The target is YbaQ, a putative helix-turn-helix transcriptional regulator from bacteria: MSETDTRVSHPGLILKASFMDPLGISINRLARLIHVPPNRISAIVNGKRAITADTALRLERFFGIAAKNWMHLQADYDLDVERRESWLKIAASITPGNKKA

The starting binder is a 118-residue nanobody: QVQLVQSGGGLVQAGGSLRLSCAASVRLSSLGEMGWYRQAPGKQRELVADIFIASFTYYADSGKGRFTISRDNAKNTVYLQMNRLKPEDTAVYYCHARVLFDADAEAWGQGTQVTVSS

The predicted pose of the binder on its target:
Amino acid sequence: MSETDTRVSHPGLILKASFMDPLGISINRLARLIHVPPNRISAIVNGKRAITADTALRLERFFGIAAKNWMHLQADYDLDVERRESWLKIAASITPGNKKA
Amino acid sequence: QVQLVQSGGGLVQAGGSLRLSCAASVRLSSLGEMGWYRQAPGKQRELVADIFIASFTYYADSGKGRFTISRDNAKNTVYLQMNRLKPEDTAVYYCHARVLFDADAEAWGQGTQVTVSS
């Protein structure tokens, strides 16, 4: 197993690469089909906007992919980013609970 | 009406391996996702692994690094390879699928028991 690139992909890249592209569905078409602004889909597939529960339910209704899967992918991404950006500062500033005051 | 027929499973010693199979009655390209859930006695059914139409995979933490999901489109079959099995992996494993473009159409396999003895 390779660990040289352990970054978690933004779920929007998965939406584009694993669903939209193989099925030939454009940003504008998906936005119309699930009744959201095209800018929302554009921002999601470019990794600039999170998939919210509302979007996940709309994606479930259209694609038949459980909304919970989108939410899990988003949570994994959010934790990966925050760990990379903040863990050293968080760990330095907070005493582990097993060390009594 | 999608039908999922499971095979594999059984009794294995801790540290051992099993391979579960799930054959679909339709082409896998008709399914948006396919994967496995498991349910131990007294617990809620939980996701184990999922595979999507472009072979993107997702693994729950419980099996990450030990379990591998894959598919064979020619056989309309998805596999779960489970390695380094632990007693806590003991459960009934259910294959699950959802039909692409039809959120109301999901299918479950019949379930197969996996028992990991210490």
């Amino acid at each position: 197993m390779s660990e040289t690139d352990t970054r978690v992909s933004h779920p929007g890249l998965i939406l584009k690469a694993s669903f939209m592209d193989p099925l030939g569905i454009s940003i504008n078409r998906l936005a119309r089909l699930i009744h959201v602004p095209p800018n929302r889909i554009s921002a999601i597939v470019n990794g600039k906007r999170a998939i919210t529960a509302d979007t996940a339910l709309r994606l479930e209704r259209f694609f038949g992919i459980a909304a919970k899967n989108w939410m899990h992918l988003q949570a994994d991404y959010d934790l990966d980013v925050e760990r990379r950006e903040s863990w050293l500062k968080i760990a330095a500033s907070i005493t582990p609970g097993n060390k009594k005051a | 009406q999608v039908q999922l027929v499971q095979s594999g499973g059984g009794l294995v010693q801790a540290g051992g391996s099993l391979r579960l199979s799930c054959a679909a009655s339709v082409r896998l390209s008709s399914l948006g996702e396919m994967g496995w859930y498991r349910q131990a006695p007294g617990k809620q059914r939980e996701l184990v692994a999922d595979i999507f139409i472009a072979s993107f995979t997702y693994y729950a933490d419980s099996g990450k690094g030990r379990f591998t999901i894959s598919r064979d489109n020619a056989k309309n079959t998805v596999y779960l390879q489970m390695n380094r099995l632990k007693p806590e992996d003991t459960a009934v494993y259910y294959c699950h699928a959802r039909v692409l473009f039809d959120a109301d159409a999901e299918a479950w396999g019949q379930g197969t028991q996996v028992t990991v003895s210490s």

Numbering is sequential along each chain, with no antibody scheme applied. None of these binders has been made or assayed, so every structure and outcome is a prediction.

The site is largely helical. Target Ile14, Phe19, Pro22, Leu23, Phe62, Phe63 and Leu73 provide hydrophobic surface, a loop contributes Gly64, Ile65 and Ala66, and the polar residues include Ser18, Glu60, Arg61, Asn69 and Asp76. The nanobody's CDR1 meets the loop, CDR2 reaches from Ile14 to Leu73, and CDR3 covers Leu23 and the stretch from Glu60 to Ala66. Each step makes one or two swaps in the parent, the best binder so far, and is judged against it.

## Step 1: Positions 50 and 98

Asp50→Glu/Arg98→Glu is predicted to be damaging. In the parent, Asp50 of CDR2 hydrogen-bonds to target Asn69, and Arg98 of CDR3 lies against target Ile65 and Ala66. The variant cannot be placed reliably on the target. A longer acid may overshoot Asn69, or the charge reversal may be unwelcome near target Glu60, but the effects cannot be separated.

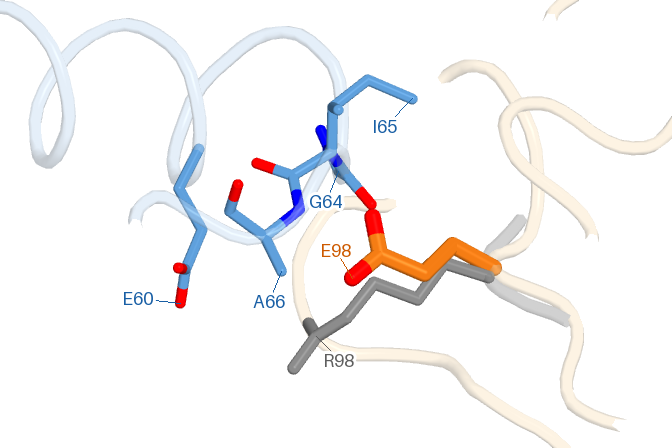
Arg98→Glu laid onto the parent's pose near target Glu60, Ile65 and Ala66, with the old side chain gray, the new one orange and target residues blue. Only one of the repeated predictions is pictured each time, with dashes for its possible hydrogen bonds; a bond that most other predictions lack is treated as absent in the text.

## Step 2: Positions 58 and 102

Predicted affinity is about the same with Tyr58→Arg/Asp102→Ser. The CDR2 tyrosine rests on target His72 and Leu73; arginine keeps Leu73 and hydrogen-bonds to Asn69. In CDR3, serine only grazes target Phe63 and Gly64, as aspartate did, while Arg98 gains a hydrogen bond to the Gly64 backbone. The extra bonds bring no net benefit, and the parent stays.

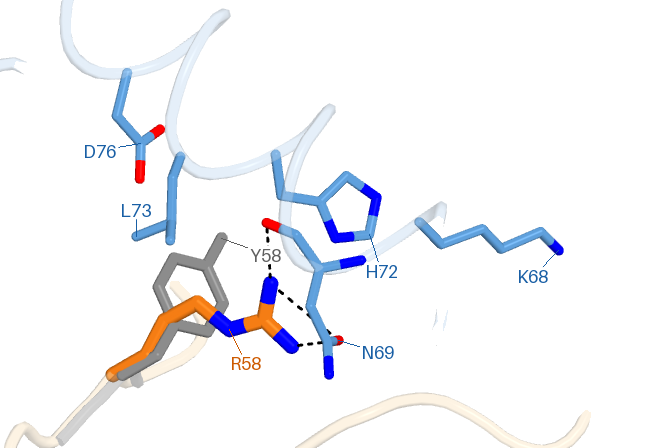
Tyr58→Arg beside target Asn69, His72 and Leu73.

## Step 3: Positions 58 and 98

Tyr58→Gly/Arg98→Ser lowers predicted affinity, and no dependable pose emerges. Glycine has no side chain to cover target His72 and Leu73, and serine is probably too short to replace arginine along Ile65 and Ala66. Either loss of packing could be responsible.

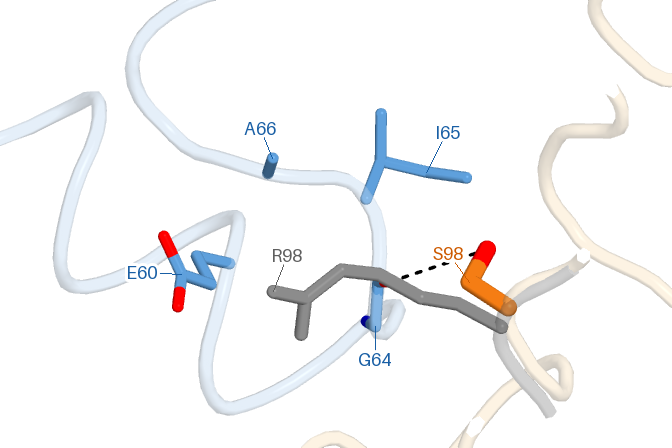
Arg98→Ser near target Gly64, Ile65 and Ala66.

## Step 4: Positions 52 and 98

Phe52→Tyr/Arg98→Met is predicted to be tolerated, without improving on the parent. The CDR2 ring keeps target Phe19 but loses Asn69. Methionine covers target Ile65 and Ala66 and adds Gly64, which suggests that a long, flexible side chain matters more at binder position 98 than a positive charge.

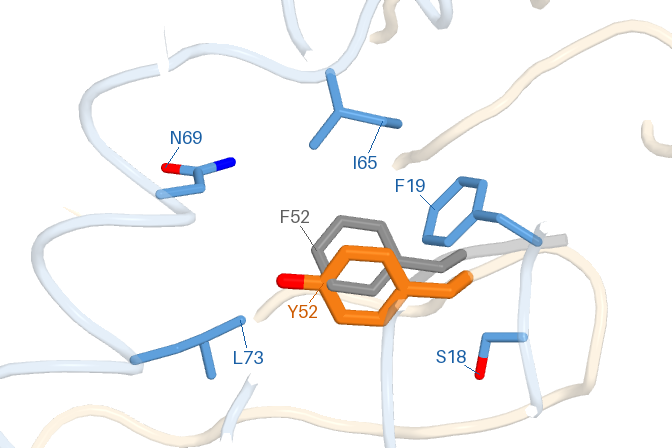
Phe52→Tyr among target Phe19, Ile65 and Asn69.

## Step 5: Positions 52 and 56

With Phe52→Arg/Phe56→Trp, predicted affinity is lower. In the parent these CDR2 rings sit on target Phe19 and Asn69, and on Ile14 and Leu73, respectively. The variant's placement is uncertain. Burying a charge beside Phe19 could be costly, as could fitting a larger ring against Ile14 and Leu73.

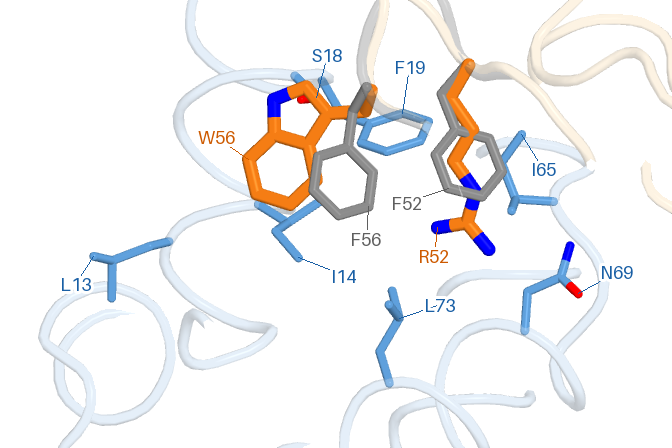
Phe52→Arg/Phe56→Trp laid onto the parent's pose near target Ile14, Phe19 and Leu73.

## Step 6: Position 33

Glu33→Ile is predicted to be advantageous. The CDR1 glutamate leans on target Ile65 and hydrogen-bonds to Asn69; isoleucine keeps only the Ile65 contact. A hydrocarbon partner probably suits Ile65 better than a carboxylate, which pays to shed its water, and that seems to outweigh the lost bond. This variant becomes the parent.

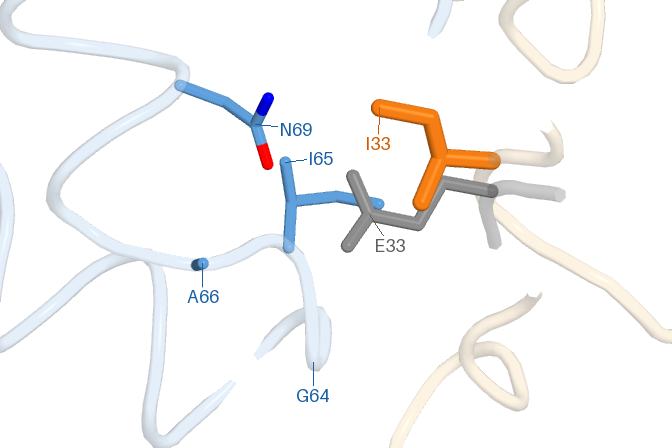
Glu33→Ile beside target Ile65 and Asn69.

## Step 7: Positions 100 and 101

Predicted affinity falls sharply with Leu100→Phe/Phe101→Trp. Both original CDR3 residues press on target Leu23, and Phe101 also meets Phe62 and Phe63, forming a backbone-to-backbone hydrogen bond with the latter. The variant has no trustworthy pose. This patch may lack room for one or both larger side chains, and displacing the loop would also threaten the backbone bond.

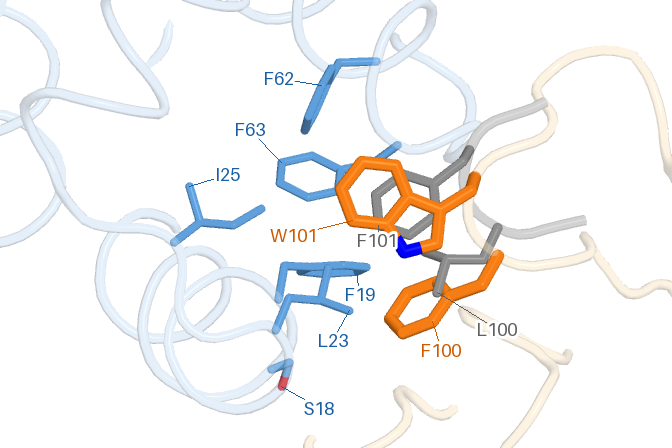
Leu100→Phe/Phe101→Trp near target Leu23, Phe62 and Phe63.

## Step 8: Position 102

Asp102→Gly is predicted to be severely damaging, leaving the binding pose unresolved. The aspartate only brushes target Phe63 and Gly64, so contacts do not explain the loss. Since serine was accommodated in step 2, the charge appears dispensable; glycine may instead make CDR3 too flexible right beside Phe101.

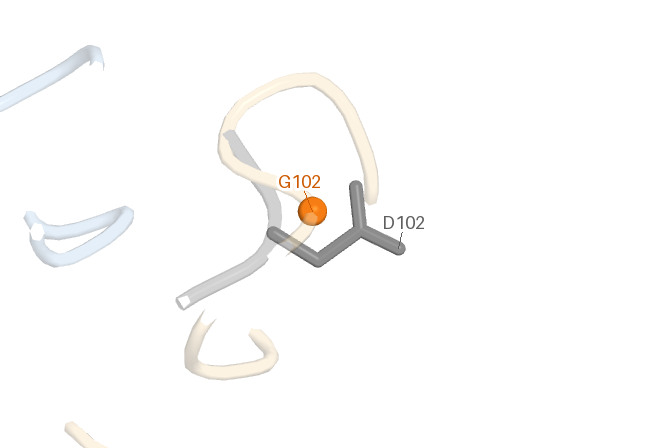
Asp102→Gly laid onto the parent's pose, with no target residue close enough to draw.

## Step 9: Position 53

Ile53→Tyr raises predicted affinity. In the current parent, this CDR2 isoleucine touches target Phe19, whereas tyrosine spreads across Phe19, Pro22 and Leu23. Aromatic faces pack well against proline rings, and the broader side chain probably buries more of this hydrophobic patch. Tyr53 is carried forward with Ile33.

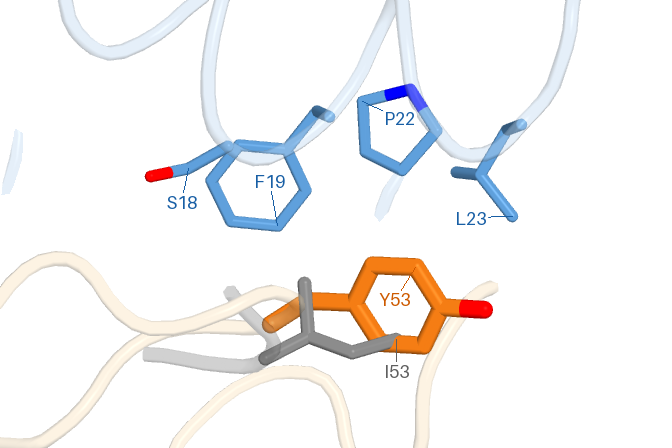
Ile53→Tyr against target Phe19, Pro22 and Leu23.

## Step 10: Position 55

Ser55→Gly leaves predicted affinity essentially unchanged. Neither residue makes a consistent contact with the target from this CDR2 position, so the hydroxyl seems to contribute little. The parent keeps its serine.

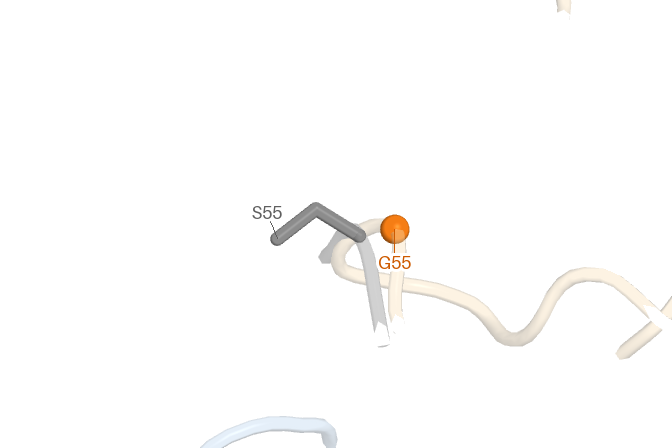
Ser55→Gly, with no target residue near enough to show.

## Step 11: Position 58

Tyr58→Trp is predicted to be damaging. The tyrosine now lies against target Leu73 and Asp76 and hydrogen-bonds to Asp76, and tryptophan does the same. The local contacts therefore offer no explanation, but binder Ala54 loses touch with target Pro22, hinting that the bulkier ring shifts CDR2.

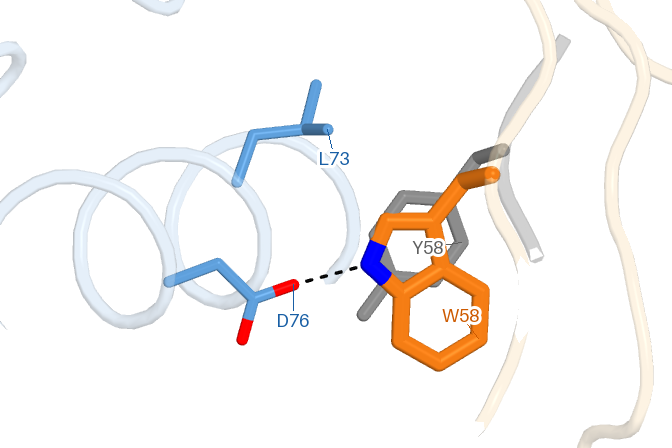
Tyr58→Trp beside target Leu73 and Asp76.

## Step 12: Positions 98 and 102

Predicted affinity is much lower for Arg98→Pro/Asp102→Phe, which finds no convincing pose. The parent's Arg98 rests on target Ala66, while Asp102 skims Phe63 and Gly64. Proline restricts the backbone and removes an amide hydrogen, so it may distort CDR3, though the bulky phenylalanine could also be at fault.

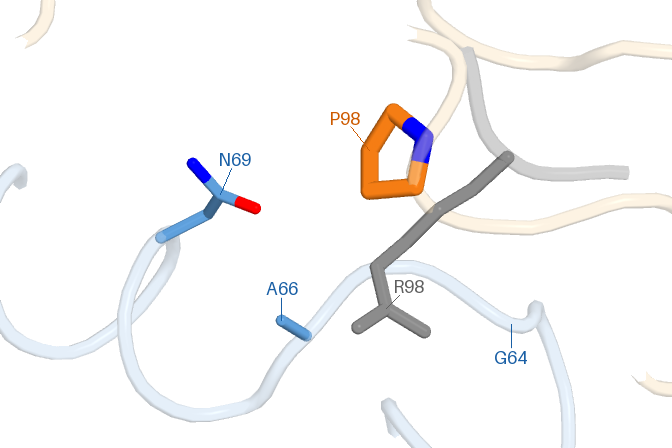
Arg98→Pro laid onto the parent's pose near target Gly64, Ala66 and Asn69.

## Step 13: Position 54

For Ala54→Ser, predicted affinity is lower. The CDR2 alanine fits against target Ser18 and Pro22. Serine hydrogen-bonds to both the side chain and the backbone of Ser18, but gives up Pro22. Those bonds may merely replace bonds to water, making them a poor trade for the nonpolar contact.

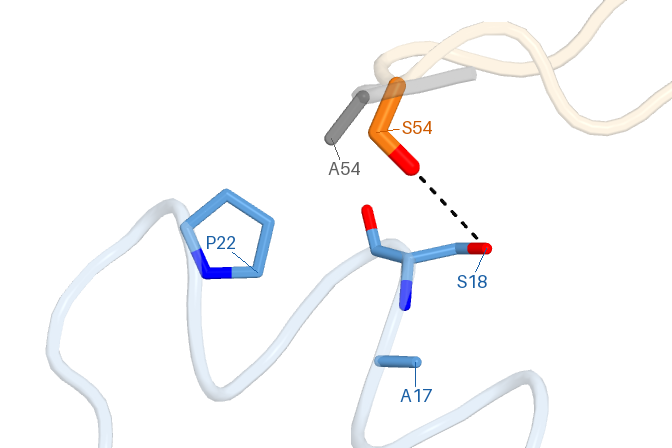
Ala54→Ser near target Ala17, Ser18 and Pro22.

## Step 14: Positions 52 and 53

Phe52→Tyr/Tyr53→Phe is predicted to be tolerated, with no gain, so the parent stands. At binder position 52, tyrosine retains target Phe19 and Leu73 but lets go of Ile14. At 53, phenylalanine covers target Phe19, Pro22 and Leu23 just as tyrosine did, suggesting that the ring does the work there.

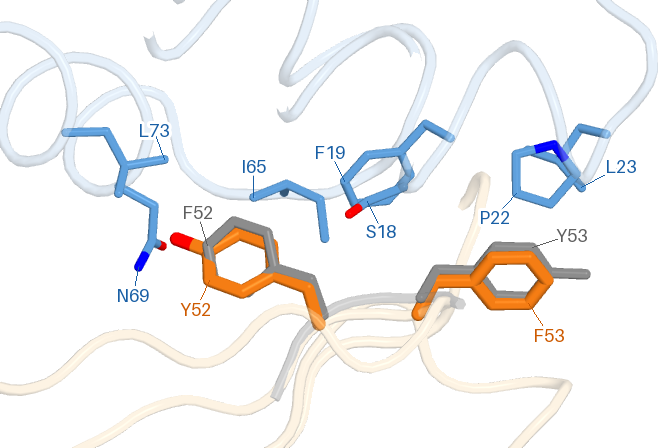
Phe52→Tyr/Tyr53→Phe among target Phe19, Pro22, Leu23 and Leu73.

## Step 15: Position 104

Asp104→Trp brings a large drop in predicted affinity, and the variant cannot be positioned with any certainty. This CDR3 aspartate makes only glancing contact with target Arg61 in the parent, though the two formed a salt bridge in the starting complex. Tryptophan removes that charge complementarity and adds bulk that may disturb the loop.

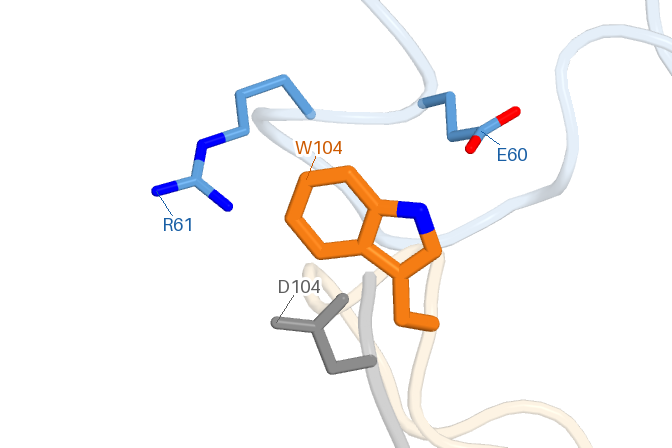
Asp104→Trp laid onto the parent's pose near target Glu60 and Arg61.

## Step 16: Positions 32 and 55

Gly32→Ser/Ser55→Gly is predicted to be advantageous, and both swaps are kept. The CDR1 glycine hardly reaches target Phe19 and Ile65, whereas serine settles against Ile65. Binder position 55 still has no stable contact, but Phe52 gains target Ile65 and Phe56 gains Leu73. Ser55→Gly alone was neutral on the same parent, so Ser32 is the likelier source of the gain, although the two may cooperate.

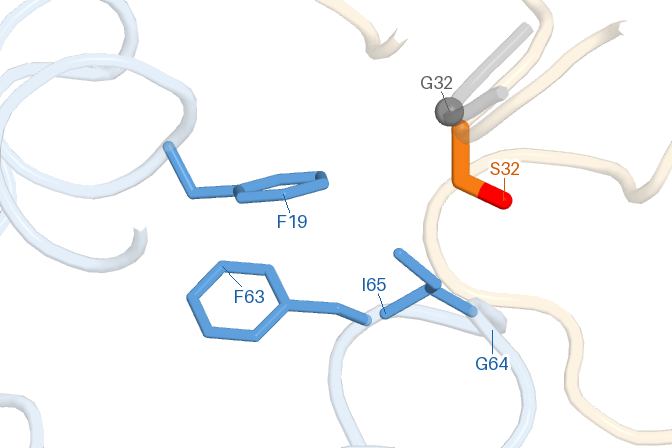
Gly32→Ser near target Phe19 and Ile65.

## The resulting binder

The best design carries Gly32→Ser/Glu33→Ile/Ile53→Tyr/Ser55→Gly: QVQLVQSGGGLVQAGGSLRLSCAASVRLSSLSIMGWYRQAPGKQRELVADIFYAGFTYYADSGKGRFTISRDNAKNTVYLQMNRLKPEDTAVYYCHARVLFDADAEAWGQGTQVTVSS

Its predicted affinity is far higher than that of the starting nanobody, and its interface is modelled with confidence.

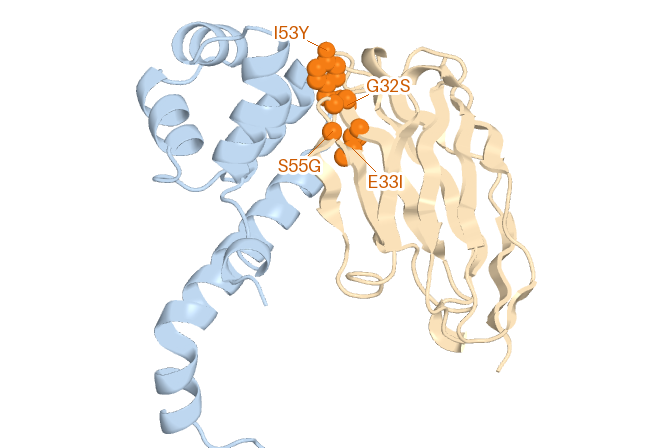
The whole final complex, with the target pale blue, the binder pale orange and the side chains that differ from the start as orange spheres.

## What the target wants

The predictions favor close, mostly nonpolar packing from CDR1 and CDR2. Target Ile65 is best served by binder Ser32 and a hydrophobic Ile33. Aromatic rings at binder positions 52, 53 and 56 cover the surface formed by target Ile14, Phe19, Pro22, Leu23 and Leu73, with either phenylalanine or tyrosine apparently acceptable at 52 and 53. Binder position 54 prefers alanine to serine against target Ser18 and Pro22. At the polar edge, binder Asp50 hydrogen-bonds to target Asn69, and binder Tyr58 to target Asp76.

In CDR3, the models favor keeping Leu100 and Phe101 on target Leu23, with Phe101 bonded to the Phe63 backbone. They also favor a long side chain at binder position 98 beside target Ala66, and Asp104, which forms a salt bridge with target Arg61 in the final complex.

The predictions argue against glycine at binder position 102 and tryptophan at 58 or 104. Paired swaps also warn, less specifically, against enlarging 100 and 101, putting arginine at 52 with tryptophan at 56, or making 98 short, acidic or proline. On this surface, an added hydrogen bond is not expected to help if it costs hydrophobic packing.